The target is thioredoxin domain-containing protein 17.

Target sequence: MSEEVKVNGLSELLAKLDSLKEQNDVYILFTGSKDSSGNSWCSDCNDADPVIKKCLPNAPEGSVFICCIVGDRSVWKDPENEFRKHPQFKLTGIPTLIKWKTANRLGPDDCKKQDLVEMIFED

Starting minibinder sequence: NDTKFERELKRFIKEVNFNIKVHKVALEQAEAEGSKKKKEEMLLEILESLEKFLESFKKFIEELKEILKEELQ

All structures and outcomes here are computed rather than measured, so real binding may differ.

## Candidate 1: V22W

Does V22W improve recognition of the target? No, predicted recognition worsens, and the starting design remains the current lead.

V22, in the binder's first helix, only grazes the target's L106, D110 and L116. With tryptophan there, the binder cannot be placed reliably, suggesting too little room for a large ring.

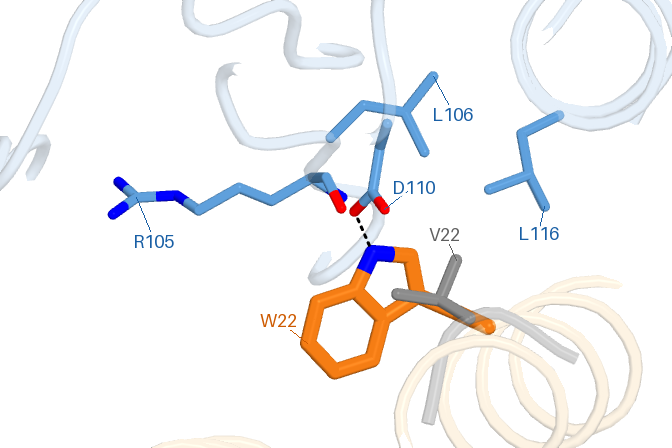
V22W beside target residues R105, L106, D110 and L116, with the old side chain gray, the new one orange and the target's residues blue. In every panel, a dashed line is a polar contact in that particular model; the description keeps to bonds found in a majority of the models.

## Candidate 2: K21R

What is the call on K21R: keep, cut or indifferent? Cut; modelled binding worsens.

K21, on the first helix, forms a salt bridge with the target's D115 and rests against its L116 and M119. Arginine keeps the charge, yet the binding position becomes uncertain. Its broader tip may fit this spot less well.

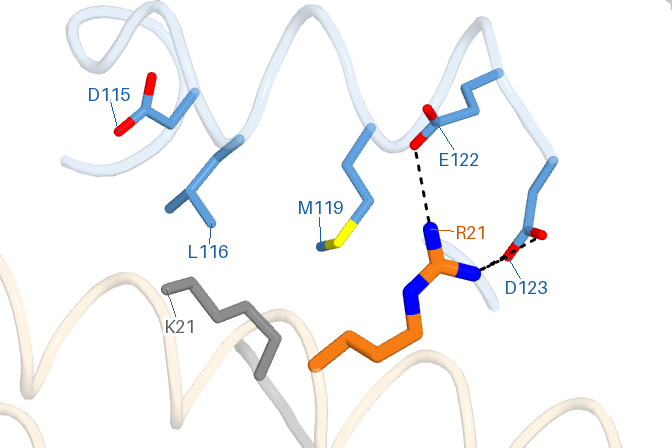
K21R with target residues D115, L116 and M119.

## Candidate 3: F18K/S56A

How does F18K/S56A bind compared with the current lead? It is predicted to bind more weakly.

F18, on the first helix, lies against the target's N104, L106, M119 and I120, while S56, on the second, just brushes its A103. The variant has no dependable placement. Putting a charge on a largely hydrophobic patch is the likelier cause, though neither mutation is tested alone.

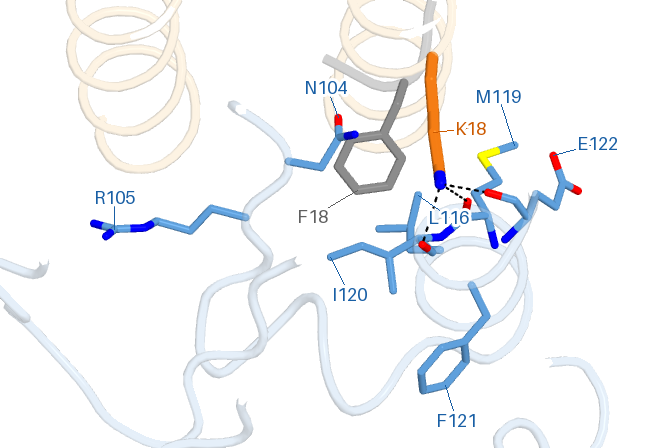
F18K with target residues N104, L116, M119 and I120.

## Candidate 4: Q29R

Is the Q29R version a better binder than the current lead? Yes, it is predicted to be better, and Q29R is carried forward.

Q29, on the first helix, hydrogen-bonds to the target's K113. Arginine instead lies against the target's D109 and forms salt bridges with D109 and D110. Pairing with these acidic residues probably outweighs the like charge of K113 nearby. The binder's E15 also gains contact with the target's A103.

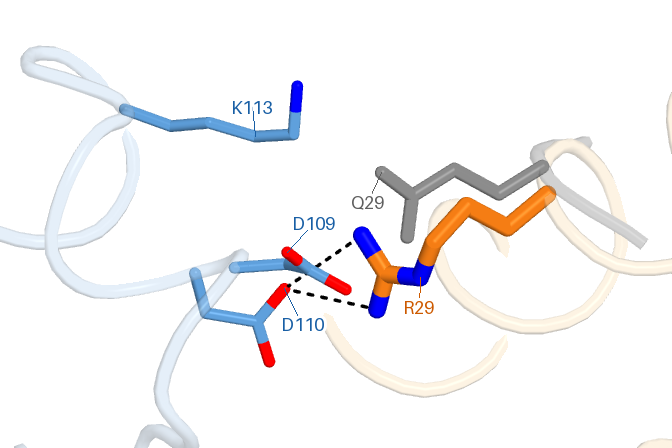
Q29R with target residues D109, D110 and K113.

## Candidate 5: K52D/F60K

How does K52D/F60K affect the binder? It is expected to outperform the current lead, and both mutations are carried forward.

Neither K52 nor F60, both on the second helix, touches the target consistently. Afterward, D52 still does not, K60 only skims the target's K101, and the binder's E15 stops packing against the target's A103. These contacts do not explain the gain, and neither mutation can be credited alone.

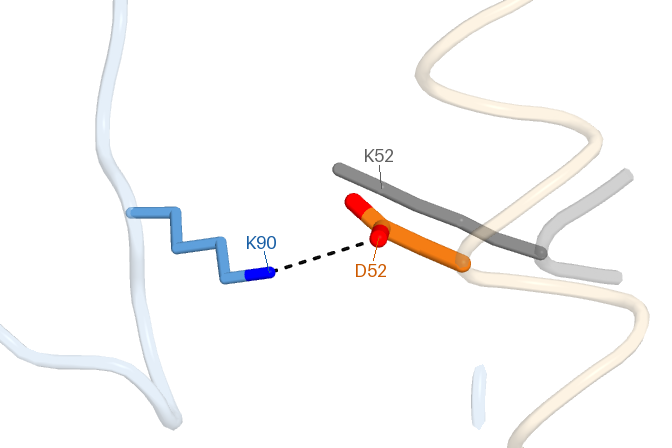
K52D with target residue K90.

## Candidate 6: N19F/V22D

Does N19F/V22D improve recognition of the target? No, predicted recognition is far worse.

N19, on the first helix, hydrogen-bonds to the target's N104 and sits against its A103, while V22 lightly touches the target's R105, L106 and D110. The variant's placement is uncertain. Phenylalanine cannot make that side-chain hydrogen bond, and aspartate may be repelled by D110, so either could be responsible.

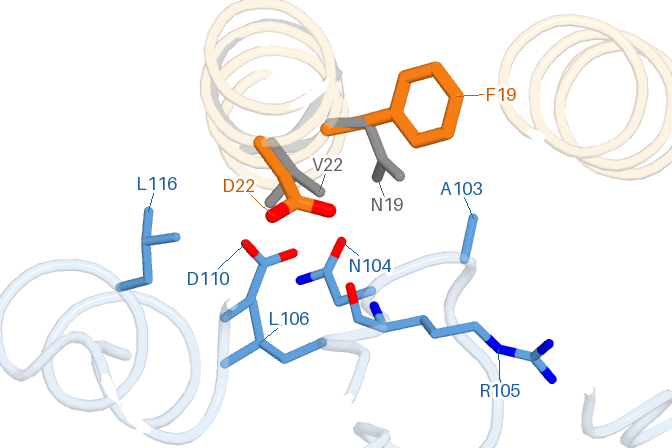
N19F/V22D laid onto the earlier design's pose, with target residues A103, N104, L106 and D110.

## Candidate 7: E15Q

Should E15Q be kept or cut, or does it not matter? Cut; computed binding worsens sharply.

E15, on the first helix, rests against the target's T102 and hydrogen-bonds to the backbone of its A103. Glutamine is nearly the same size, yet no convincing complex emerges. This suggests that the negatively charged carboxylate itself matters.

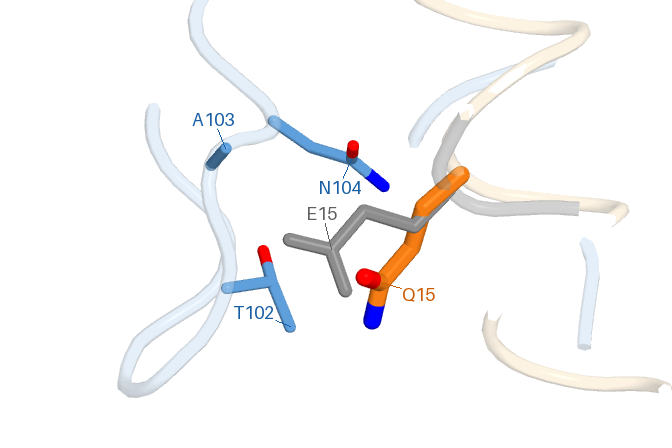
E15Q with target residues T102, A103 and N104.

## Candidate 8: E15F/R29S

How does E15F/R29S bind relative to the current lead? It is predicted to bind far more weakly.

Phenylalanine cannot reproduce the hydrogen bond from E15 to the target's A103 backbone, and serine cannot replace the salt bridges from R29 to the target's D109 and D110. Both losses may contribute, but the variant's placement is too uncertain to show new contacts.

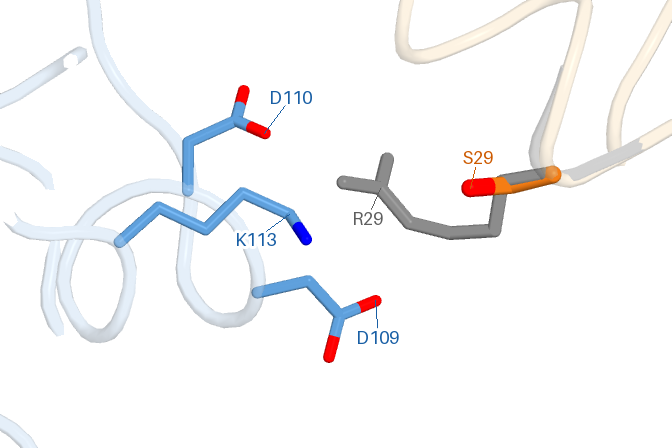
R29S laid onto the earlier design's pose, with target residues D109, D110 and K113.

## Candidate 9: K14Y

Does K14Y make a better binder than the current lead? No, it is modelled as a poorer one.

K14, on the first helix, hydrogen-bonds to the backbone of the target's D123. Tyrosine instead bonds to the target's E122 and M119 backbone, and lies against E122 and D123. These contacts may not make up for losing a positive charge beside the target's acidic end.

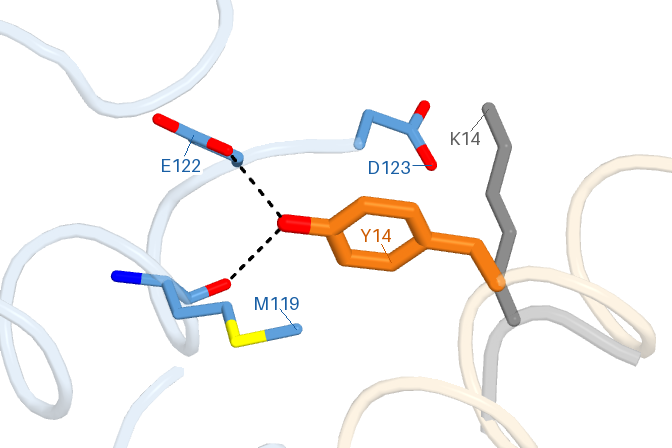
K14Y with target residues M119, E122 and D123.

## Candidate 10: V22L

What effect does V22L have? The variant is expected to fall far short of the current lead.

V22 makes only glancing contact with the target's R105, L106 and D110, but modestly larger leucine leaves the binder without a reliable position. Together with V22W, this suggests a tight space: light contact need not mean room to grow.

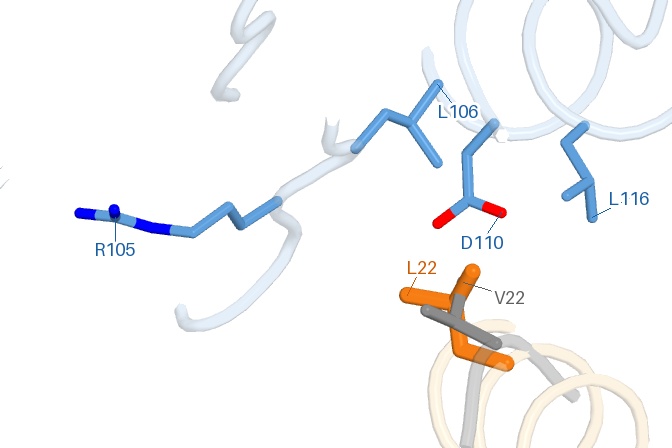
V22L with target residues R105, L106, D110 and L116.

## Candidate 11: E15H

Does E15H confer better recognition of the target? No, modelled recognition is much worse.

E15 meets the target's T102 and A103, whereas the histidine variant has no clear placement. Histidine can form hydrogen bonds but, like glutamine, lacks a negative charge, which again points to the carboxylate.

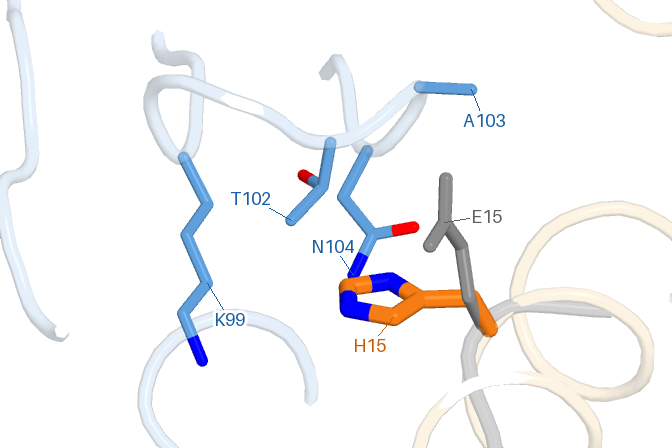
E15H laid onto the earlier design's pose, with target residues K99, T102, A103 and N104.

## Candidate 12: E15Q/F18M

What is the verdict on E15Q/F18M: keep, cut or indifferent? Cut; predicted binding drops steeply.

The mutations alter both the hydrogen-bond partner of the target's A103 and the ring covering its L106, M119 and I120, and no trustworthy complex results. E15Q alone is already very damaging, so the effect of flexible methionine at position 18 remains unknown.

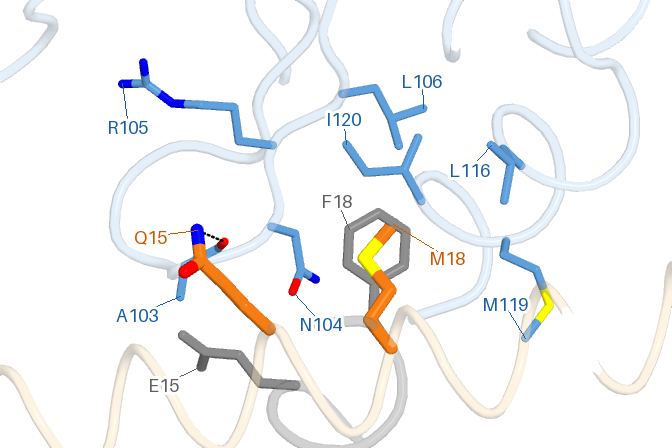
E15Q/F18M with target residues A103, N104, L106, M119 and I120.

## Candidate 13: F53L

How does the F53L variant bind compared with the current lead? It is predicted to bind more tightly, and F53L is carried forward.

F53, on the second helix, sits against the target's A103, which leucine hardly reaches. Less contact does not itself explain the gain. Perhaps a smaller hydrophobic side chain lets this target loop settle more comfortably against the binder.

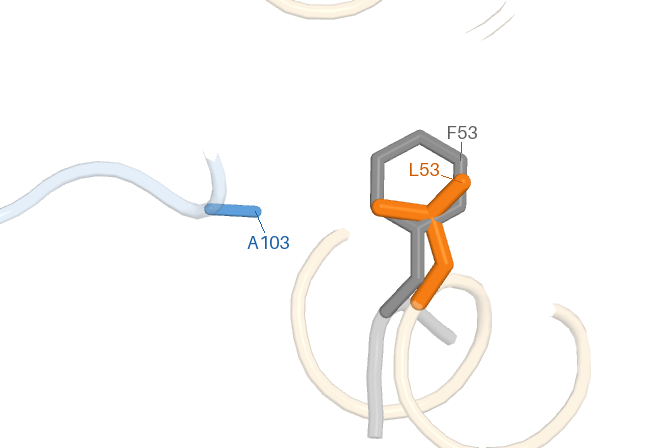
F53L with target residue A103.

## Candidate 14: E31N

Is the E31N version a better binder than the current lead? No, they are predicted to be about on par, and E31 stays.

Neither glutamate nor asparagine at this first-helix position makes lasting contact with the target, which probably explains why removing the charge matters little.

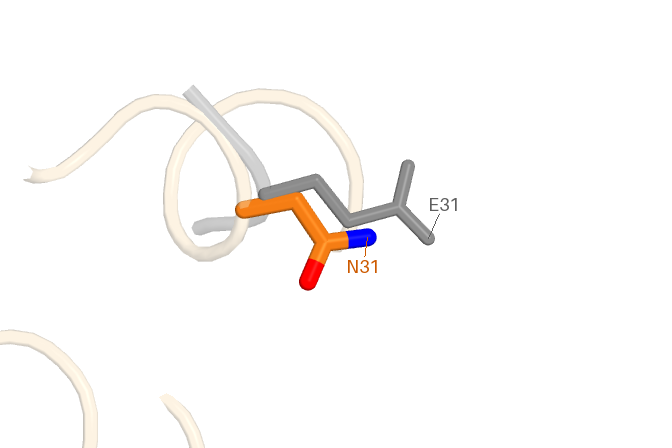
E31N, with no target residue close enough to be drawn.

## Candidate 15: R29H

How does R29H affect the binder? It is expected to underperform the current lead.

Histidine exchanges the salt bridges to the target's D109 and D110 for a hydrogen bond to its K113, as glutamine made originally. The binder's V25 also loses contact with the target's L116. Shorter and mostly neutral, histidine seems a poorer partner for the aspartates.

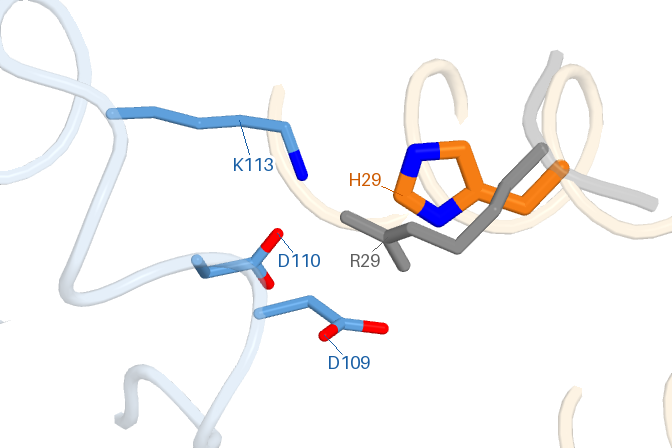
R29H with target residues D109, D110 and K113.

## Candidate 16: K14T/L53Y

Does K14T/L53Y improve recognition of the target? No, computed recognition worsens greatly.

Threonine loses lysine's hydrogen bond to the target's D123 backbone and only brushes E122 and D123. Y53, like leucine, scarcely touches the target's A103. New salt bridges from the binder's R11 to the target's D25 and D123 do not rescue the variant. Lost reach and charge at 14, renewed bulk at 53, or both may be responsible.

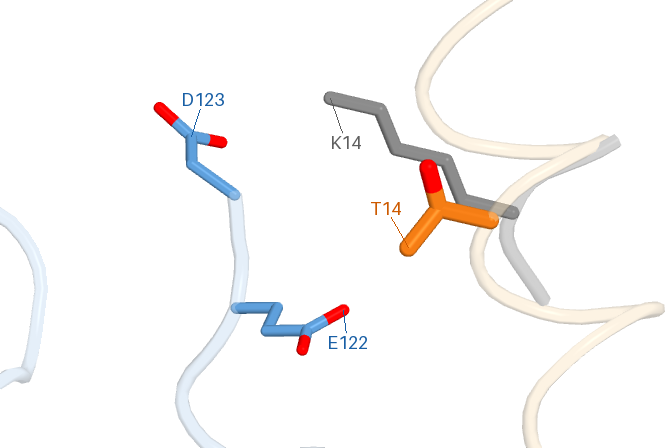
K14T with target residues E122 and D123.

## Candidate 17: E15T/V25M

What is the call on E15T/V25M: keep, cut or indifferent? Cut; predicted binding is far worse.

T15 lies against the target's N104, giving up glutamate's contacts with T102 and A103. The binder's K60 also loses the hydrogen bond it makes to the target's K101 backbone in the current lead. M25, on the first helix, retains valine's contacts with the target's K113 and L116. E15T is the likelier cause, given the other results at 15, but it is not isolated.

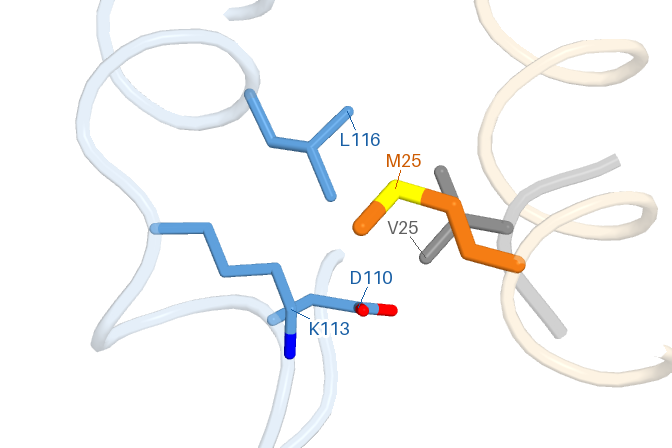
V25M with target residues D110, K113 and L116.

## What the predictions favor

The best design overall is Q29R/K52D/F53L/F60K. It is predicted to bind far better than the start, and its interface is modelled with confidence.

Final sequence: NDTKFERELKRFIKEVNFNIKVHKVALERAEAEGSKKKKEEMLLEILESLEDLLESFKKKIEELKEILKEELQ

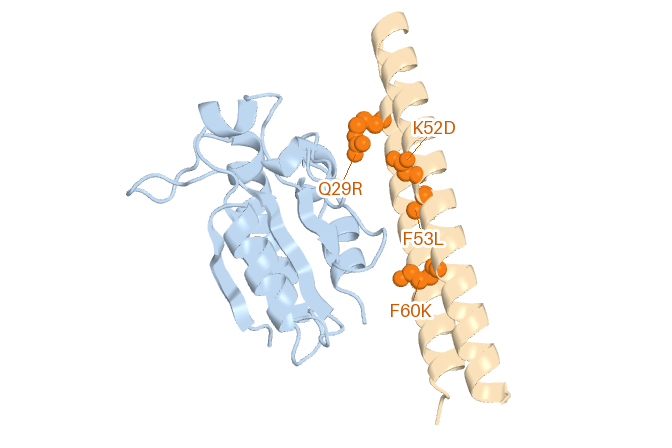
The whole final complex, with the target pale blue, the binder pale orange and the side chains that differ from the start as orange spheres.

The binder's first helix carries the interface. At its center, the predictions favor hydrophobic side chains: F18 against the target's L106, M119 and I120, a compact V22, and V25 against the target's K113 and L116.

Around these they favor matched polar partners: K14 for the target's D123, E15 for its T102 and A103, N19 for its N104, K21 for its D115, and a long, positive R29 for its D109 and D110. On the second helix, they prefer leucine to phenylalanine at 53, and favor D52 and K60 as a pair, with K60 reaching the target's K101 backbone.

The predictions argue against replacing glutamate at 15, enlarging valine at 22, swapping lysine for arginine at 21, or removing the positive charge at 14 or 29. A charge at 18 or 22 and an aromatic ring at 19 also look unfavorable, though that evidence comes only from paired mutations.